Interviewer: The target is a transcriptional regulator with an XRE-family HTH domain, from Actinomycetes.

Target sequence: MNSLPSDTFTRLLRIERERQRISQAELARRMAGTLGTNVDPTAVTRIEQQTRAVRLDEAVAMATALGVPLAALLAEDQVGENEALKQRYLVELAAAQRQWEQSRQEIGRLTSLIQSLSVPRSGSVDQEDH

Starting binder sequence: SEEEELEEDIEFFRVMLEDLLQALKEGDEEKFMEDAEYYASFNPRVKRLFEEAKKKGLSPEEMVDEFMKELERLMQ

Structure prediction before any mutation:
Amino acid sequence: MNSLPSDTFTRLLRIERERQRISQAELARRMAGTLGTNVDPTAVTRIEQQTRAVRLDEAVAMATALGVPLAALLAEDQVGENEALKQRYLVELAAAQRQWEQSRQEIGRLTSLIQSLSVPRSGSVDQEDH
Amino acid sequence: SEEEELEEDIEFFRVMLEDLLQALKEGDEEKFMEDAEYYASFNPRVKRLFEEAKKKGLSPEEMVDEFMKELERLMQ
Repeated sequence: MNSLPSDTFTRLLRIERERQRISQAELARRMAGTLGTNVDPTAVTRIEQQTRAVRLDEAVAMATALGVPLAALLAEDQVGENEALKQRYLVELAAAQRQWEQSRQEIGRLTSLIQSLSVPRSGSVDQEDH
Repeated sequence: SEEEELEEDIEFFRVMLEDLLQALKEGDEEKFMEDAEYYASFNPRVKRLFEEAKKKGLSPEEMVDEFMKELERLMQ
């Protein structure tokens, strides 16, 4: 059963607002600038809790206030797909990082072996910390 | 009606306090004061309490205490 667009909007709205650490009062304050009228912060709360329907003008103003396109608050599948791709790439990045570290260690091992076959170091210059 | 206005005030206080308590938890006094002032601009009861608290030099924590006391009074 797919979620209604309003369910997706209110969930993604709250997630994005909280990610940016923006209070409901601050969101309302920013919306007022876009809408050209006062916005009661309790309207933001009611919209997020789905006890009040969001108007199209309000949804646009909320997206604008958060600095995201409206579509980013409506696209559950795209958000989920991007997050899944992000997690996959993070796993691949970790694997690449491990492979790089192994190569670095191997370079260090070979460097040490090559140096041990060089003319022996004498005295304290190369081997003693002093 | 007077009953509807009281219920609206109770709901307003609940919403406001939840939002302000988050600012208090974050330790951001400037954010707290800006948000409280914005809420006050929409509710005369909050405006009165906020202005009185500022006049007394109350901290954000003490302001929350005053708002909580008023909410409890309204619910009685």

Designer: All structures and binding outcomes here are predictions, with no affinity measurements behind them.

Interviewer: What happens on changing the binder's aspartate 19 to tyrosine?

Designer: Computed binding goes down sharply. Asp19, in the binder's first helix, rests against the target's Gln24 and hydrogen-bonds to the backbone of Gln24 and Ala25. The tyrosine variant has no reliable placement on the target. A small carboxylate is a good acceptor for backbone NH groups, and a bulky ring probably cannot take its place.

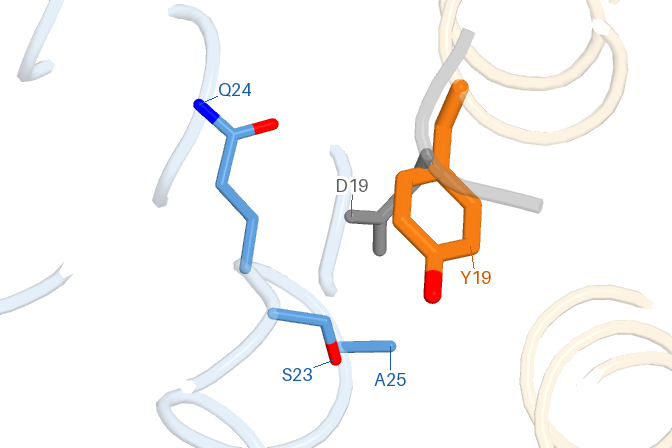
Aspartate 19 to tyrosine beside target Ser23, Gln24 and Ala25, with the old side chain gray, the new one orange and target residues blue. Here and below, any dashes link polar atoms that lie close in one sampled model; the discussion ignores those that don't recur across predictions.

Interviewer: And methionine 68 to glutamine in the binder?

Designer: Computed binding is essentially unchanged. Position 68 is in the fourth helix, where neither side chain keeps up contact with the target. The starting design remains the parent.

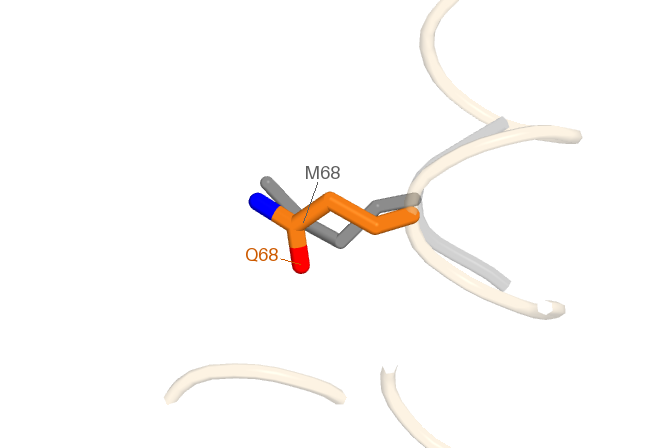
Methionine 68 to glutamine, with no target residue near enough to draw.

Interviewer: What about aspartate 65 to glutamate, in that same helix?

Designer: Computed binding holds level. The substitution keeps the charge and lengthens the side chain, but neither residue engages the target. It isn't carried forward.

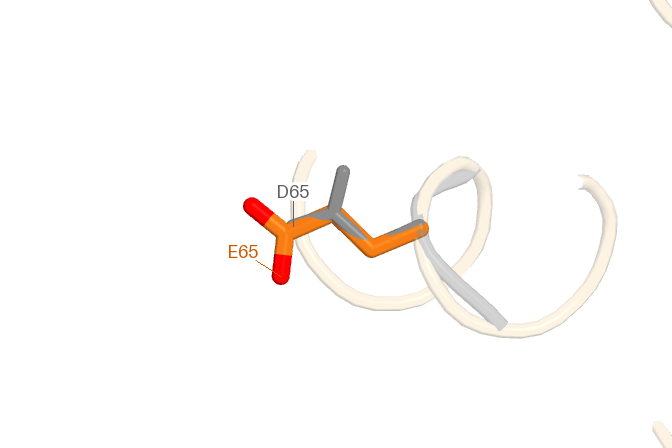
Aspartate 65 to glutamate, with no target residue close enough to show.

Interviewer: Suppose the binder takes aspartate 19 to histidine.

Designer: Computed binding goes far down, and the model cannot settle on a bound arrangement. Histidine can form hydrogen bonds, but it is larger and lacks the negative charge. It seems a poor match for the target backbone at Gln24 and Ala25, where aspartate binds.

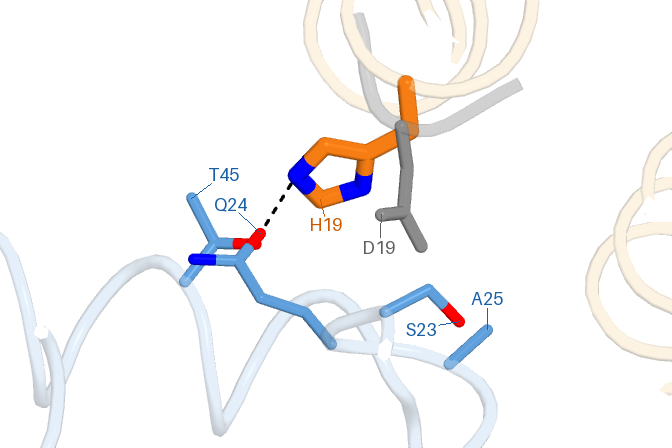
Aspartate 19 to histidine, with target Ser23, Gln24, Ala25 and Thr45.

Interviewer: How does the binder fare with aspartate 35 to leucine plus tyrosine 38 to tryptophan?

Designer: There is a large drop in computed binding. Both positions are in the second helix. Asp35 hydrogen-bonds to the target's Ser23, touches Ala25 and forms a salt bridge with Arg29, despite lying near the like-charged Glu26. Tyr38 lies against the target's Ala25, Ala28, Arg29 and Pro41 and hydrogen-bonds to the Val39 backbone. The variant has no dependable pose. Leucine cannot make aspartate's polar bonds and tryptophan adds bulk, but their effects can't be separated.

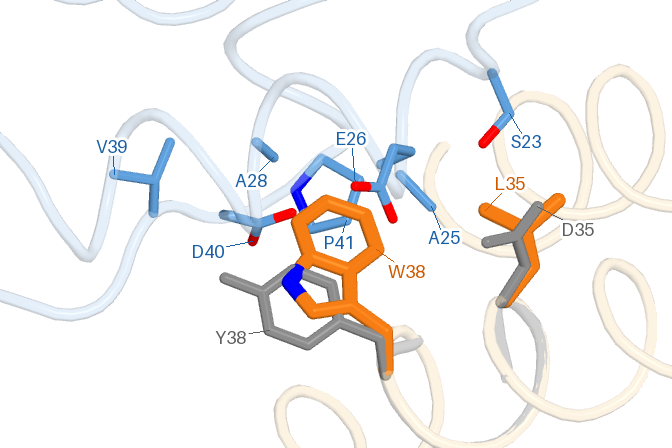
Aspartate 35 to leucine and tyrosine 38 to tryptophan, laid onto the parent's pose, with target Ser23, Ala25, Glu26, Ala28, Val39, Asp40 and Pro41.

Interviewer: And aspartate 35 to tryptophan by itself?

Designer: Computed binding goes down steeply, with no convincing complex. Changing this position alone is therefore enough to unsettle the prediction. A large, uncharged ring probably cannot reproduce the short aspartate's fit against the target's Ser23 and Ala25.

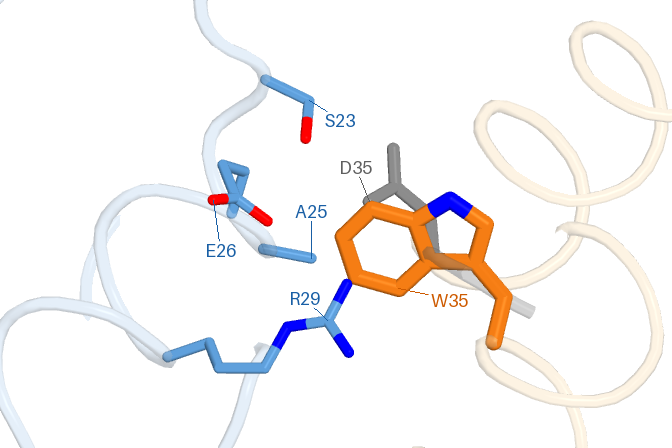
Aspartate 35 to tryptophan, with target Ser23, Ala25, Glu26 and Arg29.

Interviewer: What comes of tyrosine 38 to valine together with tyrosine 39 to aspartate?

Designer: The pair sends computed binding a long way down. In the parent, both binder rings cover the target's Ala25 and Pro41; without them, the placement is uncertain. Valine offers less surface, and aspartate brings a charge to a nonpolar patch. Either or both could be responsible.

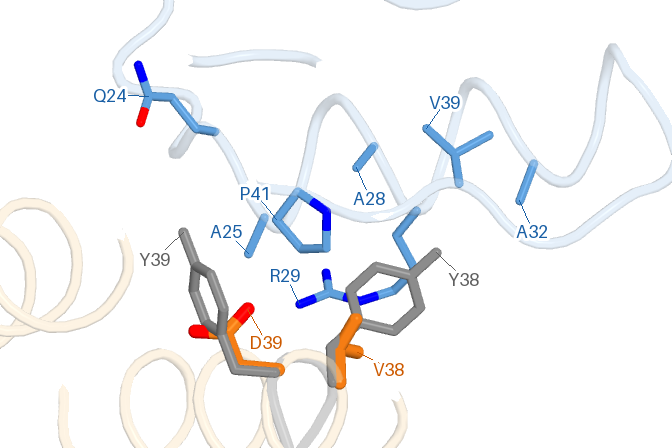
Tyrosine 38 to valine and tyrosine 39 to aspartate, laid onto the parent's pose, with target Gln24, Ala25, Ala28, Arg29, Ala32, Val39 and Pro41.

Interviewer: What does phenylalanine 12 to histidine do in the binder's first helix?

Designer: Computed binding goes up. Histidine leans on the target's Thr42 just as phenylalanine does, and the new contacts appear elsewhere along the helix. Binder Glu11 forms a salt bridge with target Arg46, binder Glu18 forms one with target Arg14, and binder Asp19 adds a hydrogen bond to target Gln24. The smaller, more polar ring may let the helix settle more favorably. This variant becomes the parent.

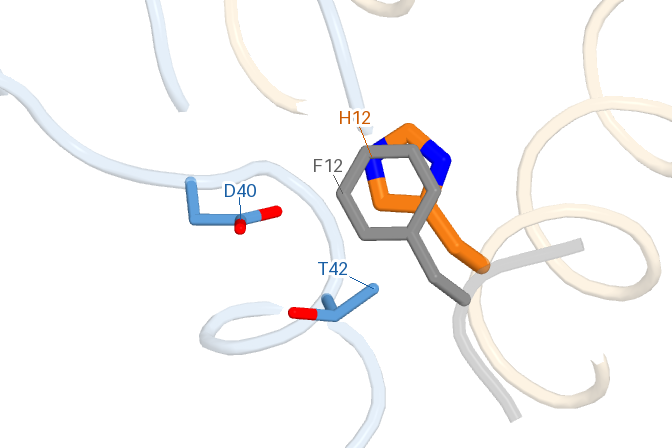
Phenylalanine 12 to histidine, with target Asp40 and Thr42.

Interviewer: On that parent, what about the binder's glutamate 18 to aspartate?

Designer: Computed binding stays about where it is. The shorter side chain keeps the hydrogen bond to the target's Gln24 and loses the salt bridge with Arg14. It also moves clear of the target's own Glu18, so lost attraction and relieved repulsion may cancel. The parent keeps glutamate.

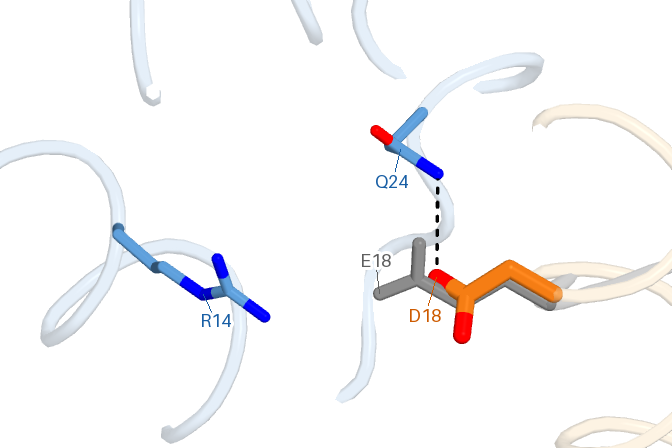
Glutamate 18 to aspartate, with target Arg14 and Gln24.

Interviewer: With His12 in place, what does aspartate 19 to tyrosine do?

Designer: Computed binding again goes down heavily. In this parent, Asp19 nestles against the target's Ser23 and Gln24, bonding to Gln24 as well as to the backbone there and at Ala25. Tyrosine leaves no trustworthy pose, which suggests that this site still needs a compact acceptor.

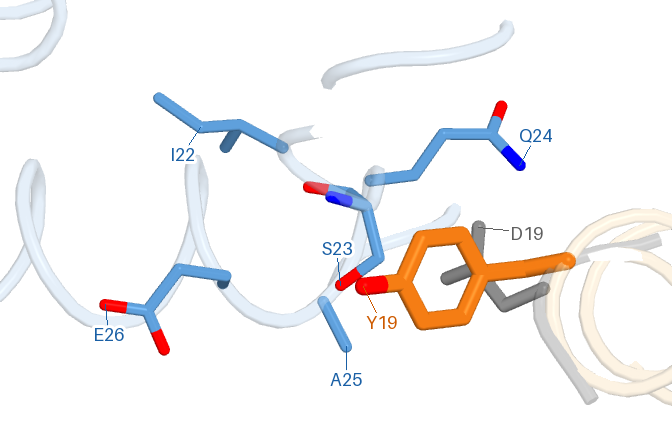
Aspartate 19 to tyrosine, laid onto the parent's pose, with target Ile22, Ser23, Gln24, Ala25 and Glu26.

Interviewer: How about phenylalanine 42 to asparagine with proline 44 to lysine?

Designer: With these, computed binding goes up. Binder Phe42, in the second helix, lies along the target from Asn38 to Pro41. Asparagine stays against Asp40 and Pro41 and adds a hydrogen bond to Asn38, so an amide may suit this fairly polar loop. Position 44, in the third helix, has no lasting target contact as proline or lysine, though it could affect the binder's shape. Neither substitution can take sole credit, and both enter the new parent.

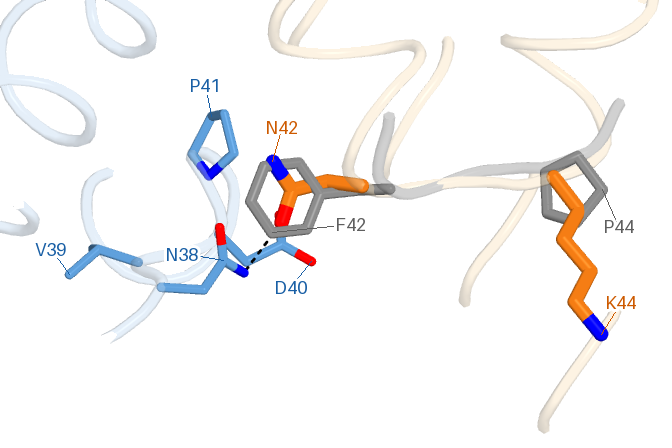
Phenylalanine 42 to asparagine and proline 44 to lysine, with target Asn38, Val39, Asp40 and Pro41.

Interviewer: And glutamate 5 to glutamine with valine 15 to alanine?

Designer: No real change in computed binding. Binder position 5 stays out of the interface. Val15 sits against the target's Thr42 and Thr45, whereas alanine gives up that packing and makes a backbone hydrogen bond with target Gln24. Binder Glu18 meanwhile loses its bond to Gln24. These shifts may roughly balance, and the parent stays.

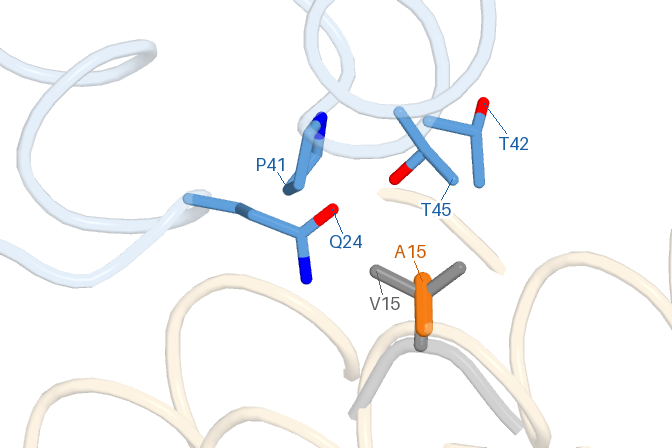
Valine 15 to alanine, with target Gln24, Pro41, Thr42 and Thr45.

Interviewer: What follows from the binder's asparagine 42 to alanine?

Designer: Computed binding goes down by a wide margin, and the pose becomes unreliable. Asparagine bonds to the target's Asn38 and touches Asp40 and Pro41. Since phenylalanine also supports a complex, the hydrogen bond can't be the whole explanation. Alanine is probably too short to engage the loop either way.

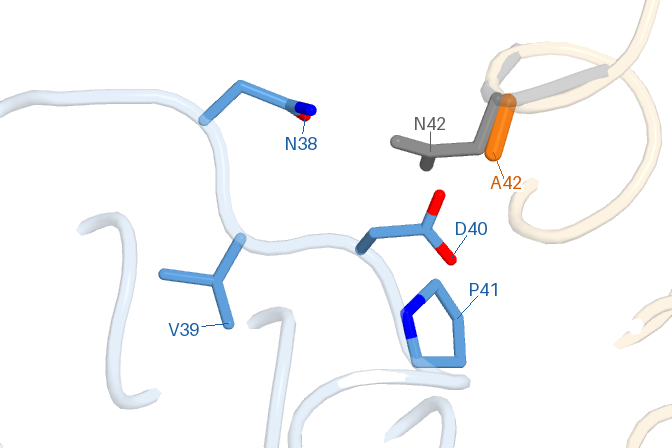
Asparagine 42 to alanine, laid onto the parent's pose, with target Asn38, Val39, Asp40 and Pro41.

Interviewer: What about aspartate 35 to tyrosine?

Designer: Computed binding falls steeply. In the current parent, Asp35 bonds to the target's Ser23 and touches Ala25, without the earlier Arg29 salt bridge. The variant finds no secure position. Tyrosine has a hydroxyl, but at the far end of a ring, presumably out of place for Ser23.

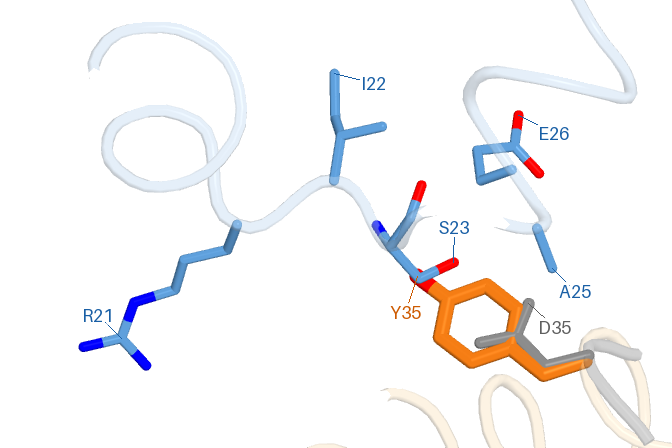
Aspartate 35 to tyrosine, laid onto the parent's pose, with target Arg21, Ile22, Ser23, Ala25 and Glu26.

Interviewer: Take glutamate 11 to glutamine and tyrosine 38 to leucine together.

Designer: Computed binding goes down a great deal. Binder Glu11 touches target Thr42 and pairs with Arg46, while neutral glutamine only grazes that area. Leu38 keeps the target's Ala25 and Pro41 but loses Ala28, Arg29 and the Val39 backbone bond. Binder His12 also loses its contact with target Asp40. Binder Glu8 picks up a salt bridge with Arg46, apparently too little to compensate. Both helices lose contacts, so I can't blame one substitution.

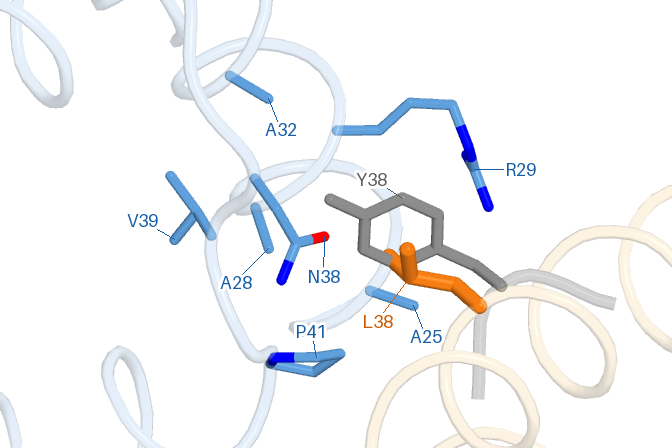
Tyrosine 38 to leucine, with target Ala25, Ala28, Arg29, Ala32, Asn38, Val39 and Pro41.

Interviewer: And the binder's glutamate 34 to glutamine?

Designer: Computed binding hardly moves. Glu34 lies near the target's Glu26, and glutamine removes that meeting of like charges while only brushing Arg29. The repulsion seems to cost little, and the substitution isn't kept.

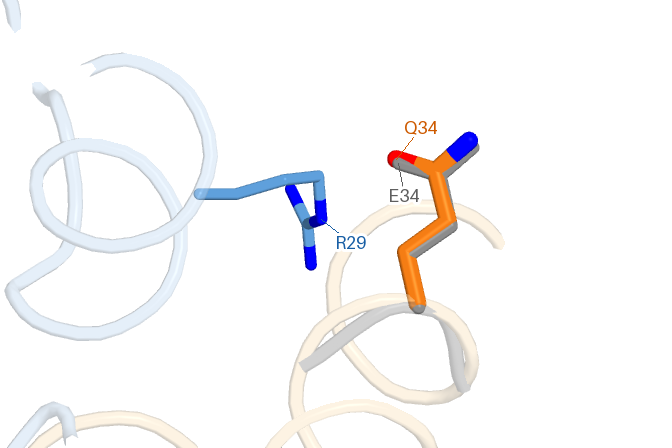
Glutamate 34 to glutamine, with target Arg29.

Interviewer: What does aspartate 35 to glutamine do next door?

Designer: It takes computed binding far down, leaving no clear pose. Glutamine is polar, but longer and uncharged. The ability to hydrogen-bond seems insufficient at the target's Ser23 and Ala25 without aspartate's length, its charge or both.

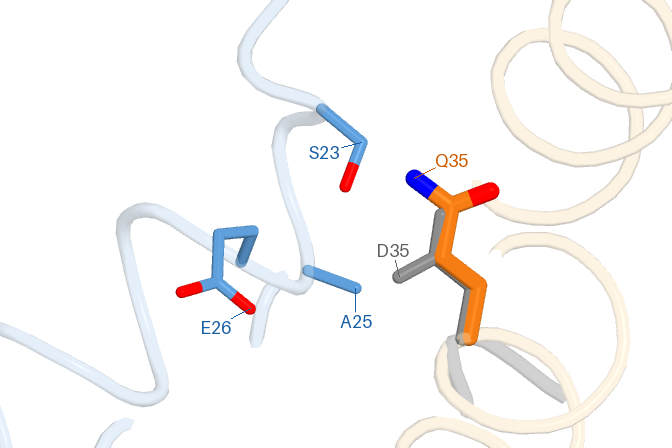
Aspartate 35 to glutamine, laid onto the parent's pose, with target Ser23, Ala25 and Glu26.

Interviewer: How does tyrosine 38 to threonine fare alone?

Designer: Computed binding is much the same. Threonine loses the target's Ala28 and the Val39 backbone bond, but still touches Ala25, Arg29 and Pro41, and it hydrogen-bonds to Arg29. That bond may offset the smaller surface. So the ring is not essential in this parent, although Tyr38 is retained.

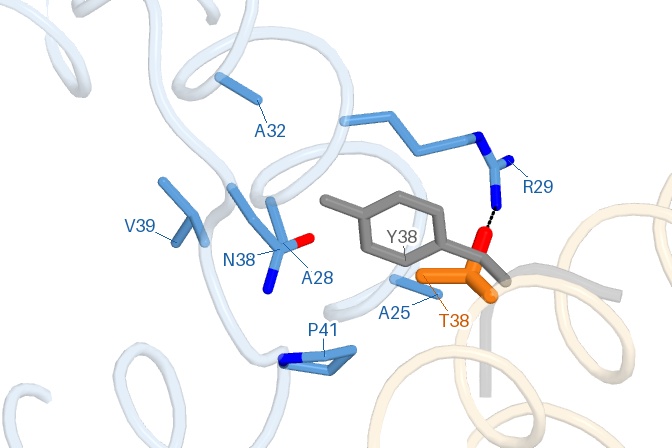
Tyrosine 38 to threonine, with target Ala25, Ala28, Arg29, Ala32, Asn38, Val39 and Pro41.

Interviewer: And aspartate 35 to glutamate with tyrosine 38 to phenylalanine?

Designer: Down goes computed binding, sharply, and no firm pose emerges. Glutamate keeps the charge but may overreach the target's Ser23, while phenylalanine lacks the hydroxyl for bonding to the Val39 backbone. The sensitivity of position 35 makes glutamate a suspect, but this pair doesn't isolate it.

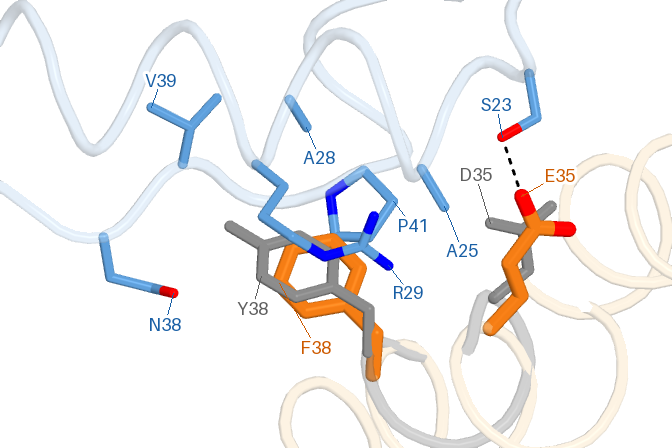
Aspartate 35 to glutamate and tyrosine 38 to phenylalanine, with target Ser23, Ala25, Ala28, Arg29, Asn38, Val39 and Pro41.

Interviewer: Which design comes out best overall?

Designer: The parent carrying phenylalanine 12 to histidine, phenylalanine 42 to asparagine and proline 44 to lysine. Its computed binding is far above the starting design's, and its interface is confidently predicted.

Final binder sequence: SEEEELEEDIEHFRVMLEDLLQALKEGDEEKFMEDAEYYASNNKRVKRLFEEAKKKGLSPEEMVDEFMKELERLMQ

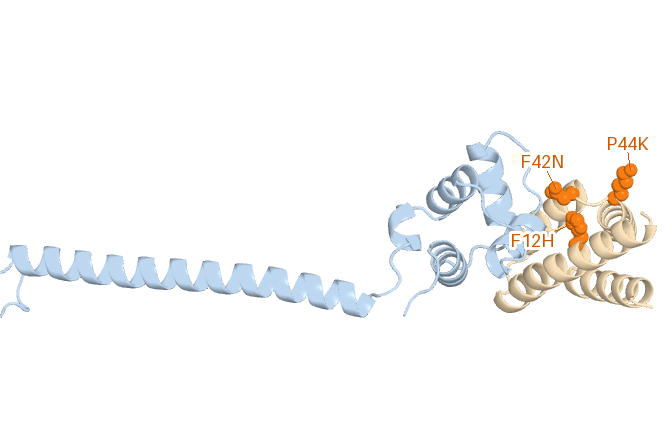
The whole final complex, with the target pale blue, the binder pale orange and side chains that differ from the start as orange spheres.

Interviewer: What does this target want from a binder?

Designer: The predictions favor short, acidic side chains at binder positions 19 and 35, set against the target's Ser23, Gln24 and Ala25. Every variant that replaces either aspartate loses much of its computed binding. Beside them, Tyr38 and Tyr39 cover the target's Ala25 and Pro41. Threonine can serve at 38, perhaps because it also offers a hydroxyl, though the other replacements there all come paired with a second substitution.

Toward the target's Asn38 to Thr42, the predictions favor moderately sized polar residues: His12, which hydrogen-bonds to Asp40 in the final complex, and Asn42, which arrives together with Lys44. Binder Glu11 and Glu18 meet the target's Arg46 and Arg14, although the Arg14 bridge appears dispensable. The substitutions at binder positions 34, 65 and 68 make little difference. What to avoid is a ring at 19 or 35, even a modestly longer side chain at 35, and a residue as small as alanine at 42.